# Reading a Nanobody Interface, One Swap at a Time

## The starting interface

The target is a protein from Bacteroidales annotated as a metal transporter; the stretch used here may be only one domain of it.

Target sequence: MKSILIVEDDITFGMMLKTWLSKKGFQVSSVSTIARAQKYIEVQTVDLILSDLRLPDQEGIDLLKWMNKEQIAIPLIIMTGYADIQSAVQAIKLGAGDI

The binder is a nanobody, numbered sequentially along the chain.

Starting design: QVQLQESGGGLVQAGGSLRLSCAASERISDRFAVGWFRQGPGKEREFAAAIILADDSTYYADSVKGRFTISRDNDKNTVYLQMNSLKPDDTAVYYCAAASSYLVRGDKITLIPDYWGQGTQVTVSS

Computed backbone of the complex, before any changes:
Amino acid sequence: MKSILIVEDDITFGMMLKTWLSKKGFQVSSVSTIARAQKYIEVQTVDLILSDLRLPDQEGIDLLKWMNKEQIAIPLIIMTGYADIQSAVQAIKLGAGDI
Amino acid sequence: QVQLQESGGGLVQAGGSLRLSCAASERISDRFAVGWFRQGPGKEREFAAAIILADDSTYYADSVKGRFTISRDNDKNTVYLQMNSLKPDDTAVYYCAAASSYLVRGDKITLIPDYWGQGTQVTVSS
């Protein structure tokens, strides 16, 4: 079962996305800050990360920079602002095509 | 709704240079990545270059690395593609695209475009 980490501080959108992805057979976890995402990645297996661009503590781009520095090659999707479920599905199909 | 308009295409001899412009009808939020795609005769549309507006990081297809440079102006309404050392194989319709979602893995990017321009023809003669 493929594991997806969602990094999103909008509770409603995060819950909708988690519910939809779980119904598609993914194991889905959600955190609301970049710091929590980093801690999660260090101790848990993650196959794909979906992150908003702007989070309360840092930006999704900062997560990408940290991953590159730490040589973590997990695919990262940046979904900025208002992405709906259908846009997230399309991004996951492109990023998760071989995961 | 953002409208994108490409310009700067034309006919150029091999080894020459062109600068393409992608003008937006309104300021493009820094939440977007902007990229250039191209479609050669009988080929599918393929990625060429992208810039993430949040931090100005840039990404290039292997086929254009070192020859093409993507940039933007200070007012953030226009994105440029400087194309140097052009080859006949660079002949294509070039499309500008803006994407609010994108996938990054290492030095590779995949855009999920929300908006497309109409395209501008680039023809490189031998």

Every structure and every outcome below is computed; none has been measured.

In the model, the binder's long CDR3 loop does most of the work. Its Tyr102 and Val104 pair through their backbones with the target strand at Ile78 and Leu76. Leu103 sits on target Pro75, Leu76, Ile77 and Gly95, while Ile112 covers a helix at Gln90, Ala91 and Leu94. From CDR2, Ile52 and Asp55 rest on target Ile61. From CDR1, Asp30 and Arg31 form salt bridges with target Arg54 and Asp52.

## CDR3 and its CDR2 neighbours

What happens with phenylalanine in place of Tyr59, leucine in place of Ser101 and histidine in place of Leu103? This candidate is expected to reduce affinity by a large margin, so the starting design stays. Leu103 had a greasy site against target Pro75 and Ile77, and the more polar histidine may suit it poorly. The new contacts can't be modelled reliably, and three swaps share the result.

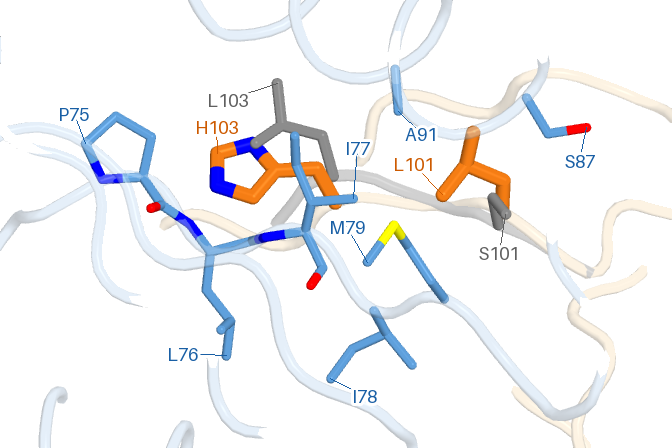
Histidine in place of Leu103 and leucine in place of Ser101, laid onto the earlier design's pose, with old side chains gray, new ones orange and target residues such as Pro75, Ile77 and Ile78 blue. In every panel, a dashed line is a polar contact in that particular model; the description keeps to bonds found in a majority of the models.

Could gentler changes do better: isoleucine for Asp55, glycine for Ser101, phenylalanine for Tyr102 and leucine for Ile112? The candidate comes out behind in the prediction, and nothing is carried forward. Asp55 touched target Ile61, Tyr102 lay on Ile78, and Ile112 packed against the helix. With no dependable model of the new interface, the cause can't be pinned to any one swap.

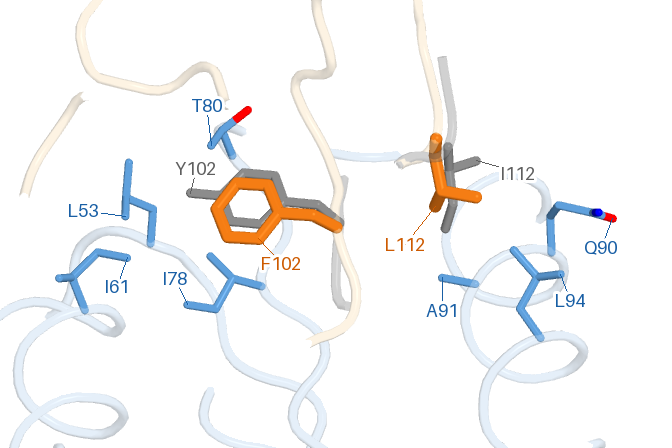
Phenylalanine in place of Tyr102 and leucine in place of Ile112, near target Ile78, Gln90, Ala91 and Leu94.

Now a single change: lysine in place of Asp55. How does reversing the charge play out? The predicted effect is strongly negative, and Asp55 stays. Target Lys65 lies nearby, so a second positive charge is probably unwelcome, although the variant's own contacts remain unresolved.

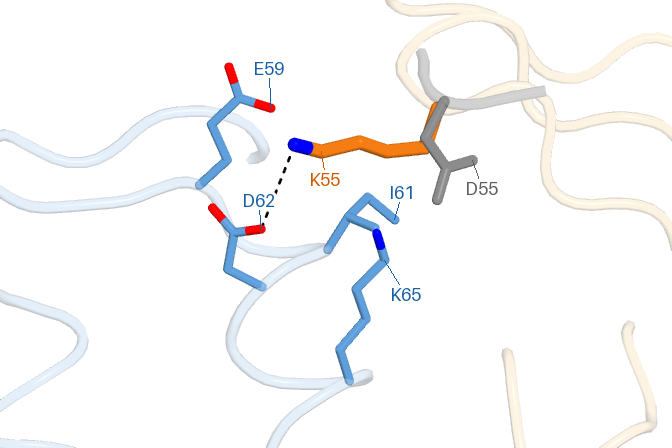
Lysine in place of Asp55, near target Glu59, Ile61, Asp62 and Lys65.

What if four positions move together, with isoleucine for Asp55, phenylalanine for Ser100, valine for Tyr102 and proline for Arg105? Affinity is expected to fall sharply, and the best design so far is unchanged. Ser100 and Tyr102 both made backbone hydrogen bonds to the target strand, and Arg105 packed on target Pro75. Proline restricts the backbone, which may disturb this stretch, but the swaps can't be separated.

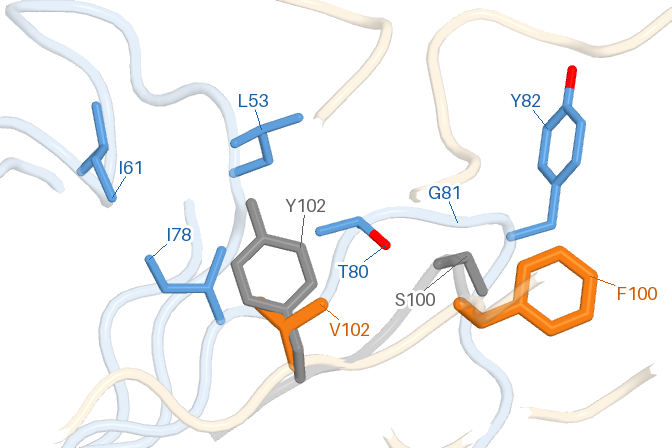
Valine in place of Tyr102 and phenylalanine in place of Ser100, near target Ile78, Thr80 and Tyr82.

## Ser100 and the edges of the site

Does phenylalanine in place of Ser100 matter by itself? The prediction calls it about even, so serine is kept. Serine's backbone hydrogen bonds to target Thr80 are no longer seen, and phenylalanine makes only light contact with target Ile78 and Thr80. Those contacts don't explain why the balance holds.

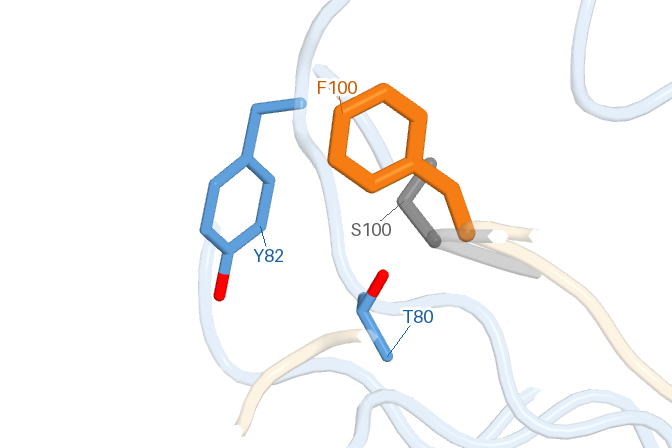
Phenylalanine in place of Ser100, near target Thr80 and Tyr82.

Next come phenylalanine for Tyr59, glutamate for Ser101, threonine for Leu103 and threonine for Asp114. Do they help together? The candidate falls far behind in the prediction and is dropped. Asp114 had no steady contact to lose, whereas Leu103 was well buried against target Ile77 and its neighbours. Threonine is smaller and more polar, a plausible part of the cost, but the new arrangement is uncertain.

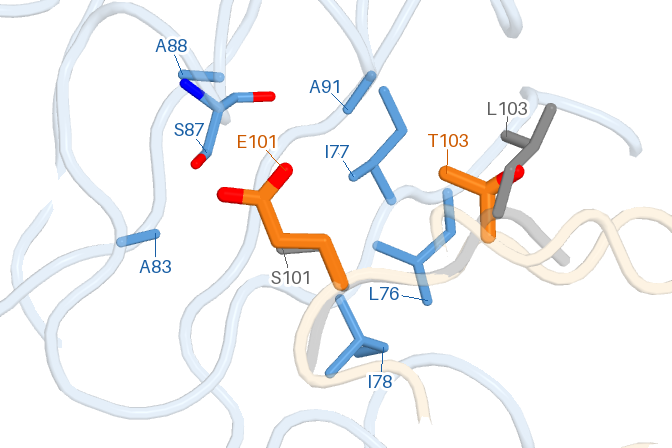
Threonine in place of Leu103 and glutamate in place of Ser101, laid onto the earlier design's pose, near target Leu76, Ile77, Ala83 and Ser87.

Might an aromatic ring serve better than a charge, with tyrosine in place of Asp55? It is expected to reduce affinity, and Asp55 remains. Curiously, tyrosine appears to touch more: it packs on target Leu53 and Ile61, and its side chain hydrogen-bonds to the backbone of Ile61. These contacts don't explain the drop; losing the negative charge near target Lys65 might.

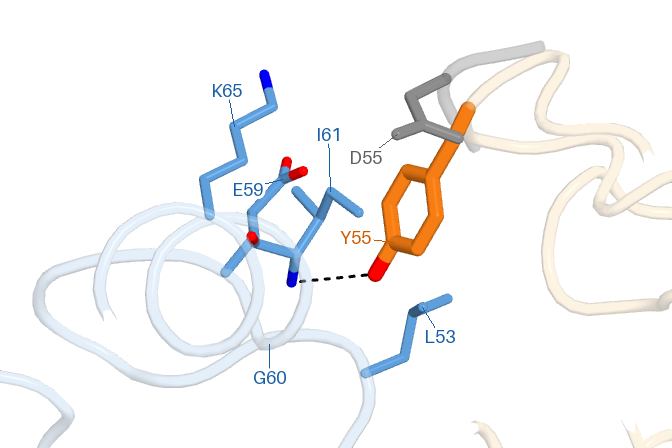
Tyrosine in place of Asp55, near target Leu53, Ile61 and Lys65.

How would the site take aspartate for Ile52, serine for Val104 and asparagine for Ile112? The predicted effect is negative, and large, so all three original residues stay. They had packed on target Ile61, on Leu64, and on the helix around Ala91. Polar replacements likely sit badly against such greasy surfaces, though the variant's pose is unclear.

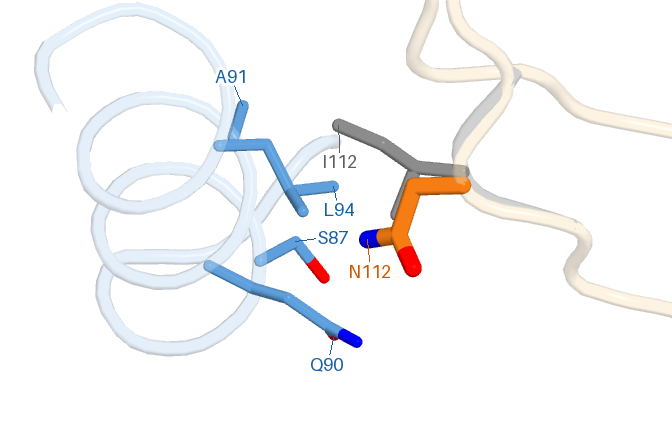
Asparagine in place of Ile112, laid onto the earlier design's pose, near target Ser87, Gln90, Ala91 and Leu94.

## Position 105 and the strand's edge

What does glutamine in place of Arg105 do on its own? It comes out ahead in the prediction, and the best design so far now carries Gln105. The arginine only packed on target Pro75. Glutamine keeps that packing and adds a side-chain hydrogen bond to the backbone of target Ala73, a likely source of the gain. Binder Asp55 also now forms a salt bridge with target Lys65.

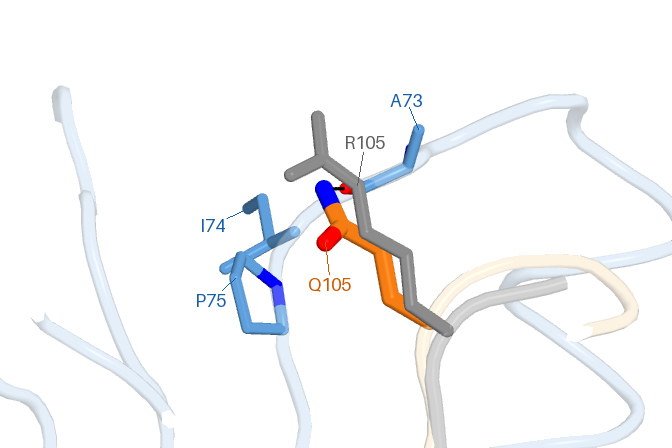
Glutamine in place of Arg105, near target Ala73, Ile74 and Pro75.

From there, would more bulk and grease help: leucine for Tyr102, valine for Leu103, tyrosine for Gln105 and valine for Thr110? Affinity is expected to drop heavily, and Gln105 stays with the rest. Leu103 spanned target Pro75 to Ile77 and reached Leu94 and Gly95; the shorter valine may fill that space less well. No clear model of the new contacts exists to test this.

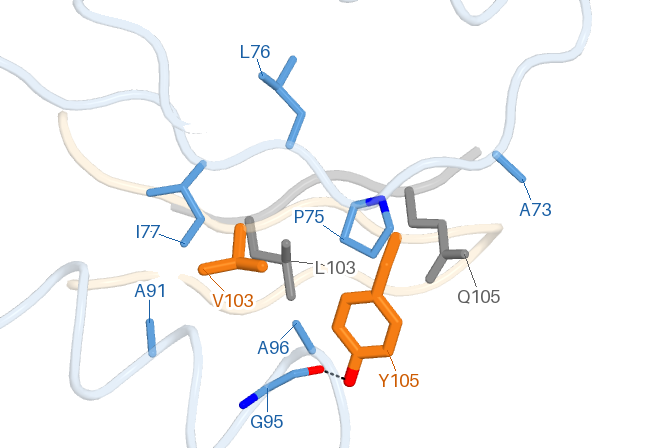
Valine in place of Leu103 and tyrosine in place of Gln105, near target Ala73, Pro75, Ile77 and Gly95.

## Arg31 and the CDR1 side

Can phenylalanine stand in place of Arg31? Taken alone, this swap is expected to reduce affinity severely, so Arg31 is retained. The arginine paired with target Asp52 and hydrogen-bonded through its side chain to the backbone of Thr80. Phenylalanine can do neither, which probably outweighs any relief from moving a positive charge away from target Arg54.

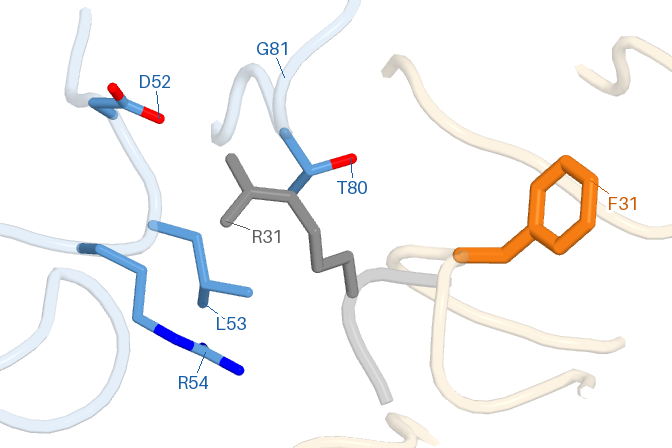
Phenylalanine in place of Arg31, laid onto the earlier design's pose, near target Asp52, Leu53, Arg54 and Thr80.

Suppose the charge stays, with lysine for Arg31, while leucine replaces Ile52, methionine replaces Asp55 and histidine replaces Gln105. Is that enough? The candidate comes out behind, and none of it is kept. Histidine holds the hydrogen bond to target Ala73, and methionine packs on target Ile61, Leu64 and Lys65. But Lys31 touches only Leu53, Leu52 leaves Ile61, and the salt bridge to Lys65 goes. Those losses may explain the result jointly.

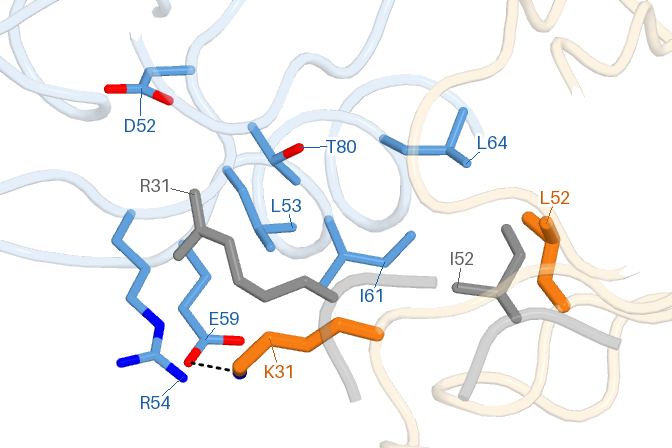
Lysine in place of Arg31 and leucine in place of Ile52, near target Asp52, Leu53, Ile61 and Leu64.

## The run from 100 to 102

What follows from leucine for Ser100, threonine for Ser101 and phenylalanine for Tyr102? The predicted effect is positive, and all three join Gln105 in the best design so far. Phe102 keeps both the backbone pairing and the packing on target Ile78, and Thr101 now packs on Ser87. Yet the Ser100 backbone bonds to Thr80 and the Asp30 salt bridge with Arg54 disappear, so the contacts alone don't account for the gain.

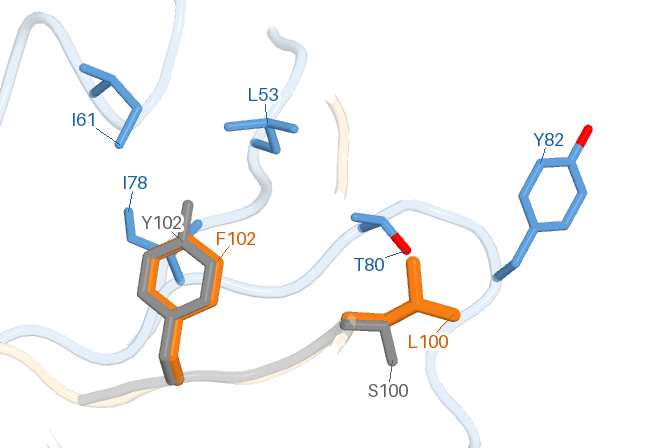
Phenylalanine in place of Tyr102 and leucine in place of Ser100, near target Ile78, Thr80 and Tyr82.

## Both ends of the site together

How do histidine for Arg31, phenylalanine for Gln105, arginine for Gly106 and phenylalanine for Ile112 fare as a set? They are expected to enhance affinity, and all four are carried forward. His31 reaches target Tyr82 as well as Leu53 and Thr80. Phe105 gives up the hydrogen bond but spreads over Ala73, Ile74 and Pro75, and Arg106 packs on Ala73. Broader apolar and aromatic contact may be the reason, without singling out a swap.

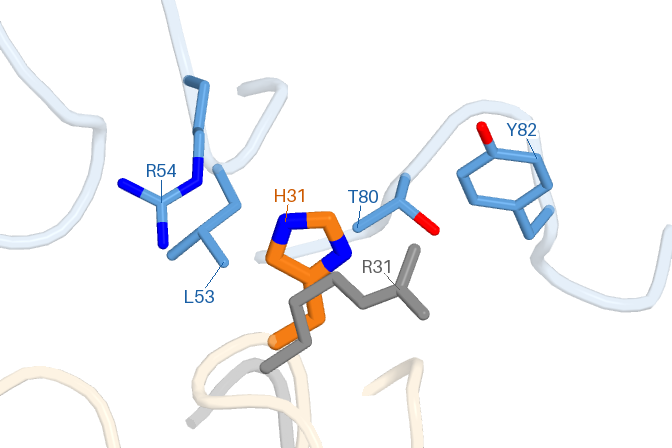
Histidine in place of Arg31, near target Leu53, Arg54, Thr80 and Tyr82.

With that set in place, what about leucine for Thr101, valine for Phe102 and methionine for Leu103? The prediction puts this candidate far behind, and the best design so far holds. Leu101 gains packing on target Ile77, Met79 and Ala91. Val102, however, keeps its backbone bond while losing the packing on Ile78, and Leu100 lets go of Tyr82 and Ala83. The smaller side chain at 102 may contribute.

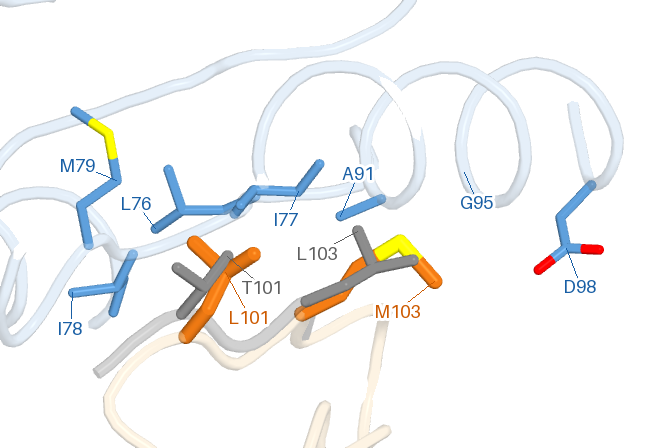
Methionine in place of Leu103 and leucine in place of Thr101, near target Ile77, Met79, Ala91 and Gly95.

And tyrosine for Asp55, tyrosine for Leu100 and methionine for Phe112? Affinity is expected to decrease, so these are set aside. Tyr100 regains a backbone bond to target Thr80, and Met112 adds Leu94. Against that, Tyr55 no longer touches Lys65, and binder Ile52 loses Ile61. Removing the negative charge at 55 is again a plausible cost, though not an isolated one.

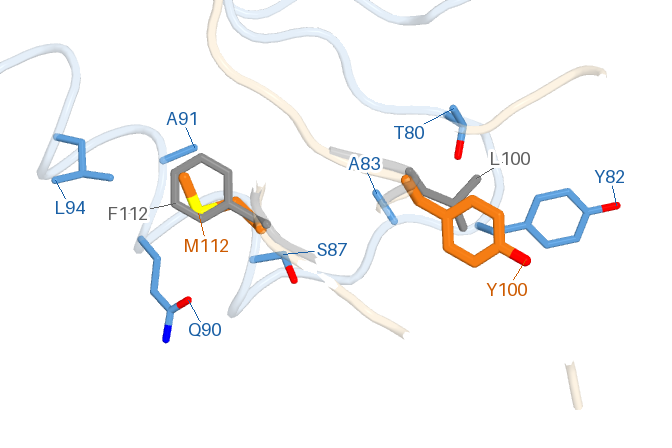
Tyrosine in place of Leu100 and methionine in place of Phe112, near target Thr80, Tyr82, Gln90 and Ala91.

The overall best is therefore the design with His31, Leu100, Thr101, Phe102, Phe105, Arg106 and Phe112, predicted to be far ahead of the start.

Best design: QVQLQESGGGLVQAGGSLRLSCAASERISDHFAVGWFRQGPGKEREFAAAIILADDSTYYADSVKGRFTISRDNDKNTVYLQMNSLKPDDTAVYYCAAALTFLVFRDKITLFPDYWGQGTQVTVSS

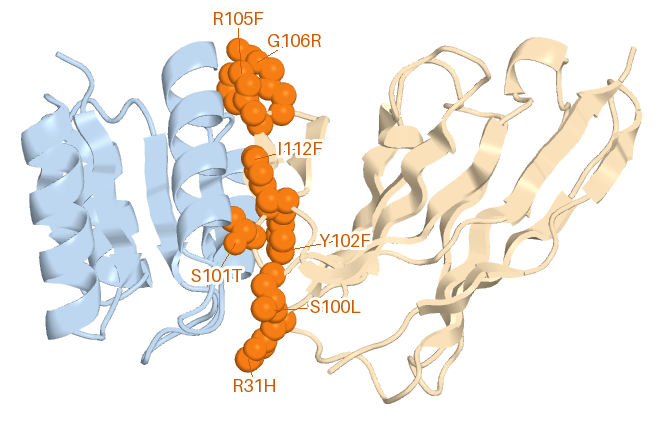
The whole complex, with the target pale blue, the binder pale orange and the side chains that differ from the start shown as orange spheres.

## What this target wants from a binder

The predictions favor a CDR3 that pairs with the target strand through the backbone at 102 and 104 and fills the greasy surface beside it. Leucine at 103 outlasts histidine, threonine, valine and methionine, though always in mixed sets. Position 102 seems to want an aromatic ring: phenylalanine appears in a winning set and a losing one, while valine and leucine appear only in losing ones.

Position 105 gains from glutamine alone, and phenylalanine later succeeds there in company. At 112, an apolar side chain suits the helix, with phenylalanine in the best set. Position 100 tolerates change, and threonine at 101 does well alongside its neighbours.

In CDR2, keep aspartate at 55: lysine and tyrosine each fall behind alone, and isoleucine and methionine do so in sets. Isoleucine at 52 is best left in place. At 31, avoid phenylalanine; arginine works, and histidine works within the best set. Above all, the predictions caution against placing polar groups on the greasy patches or a positive charge beside target Lys65.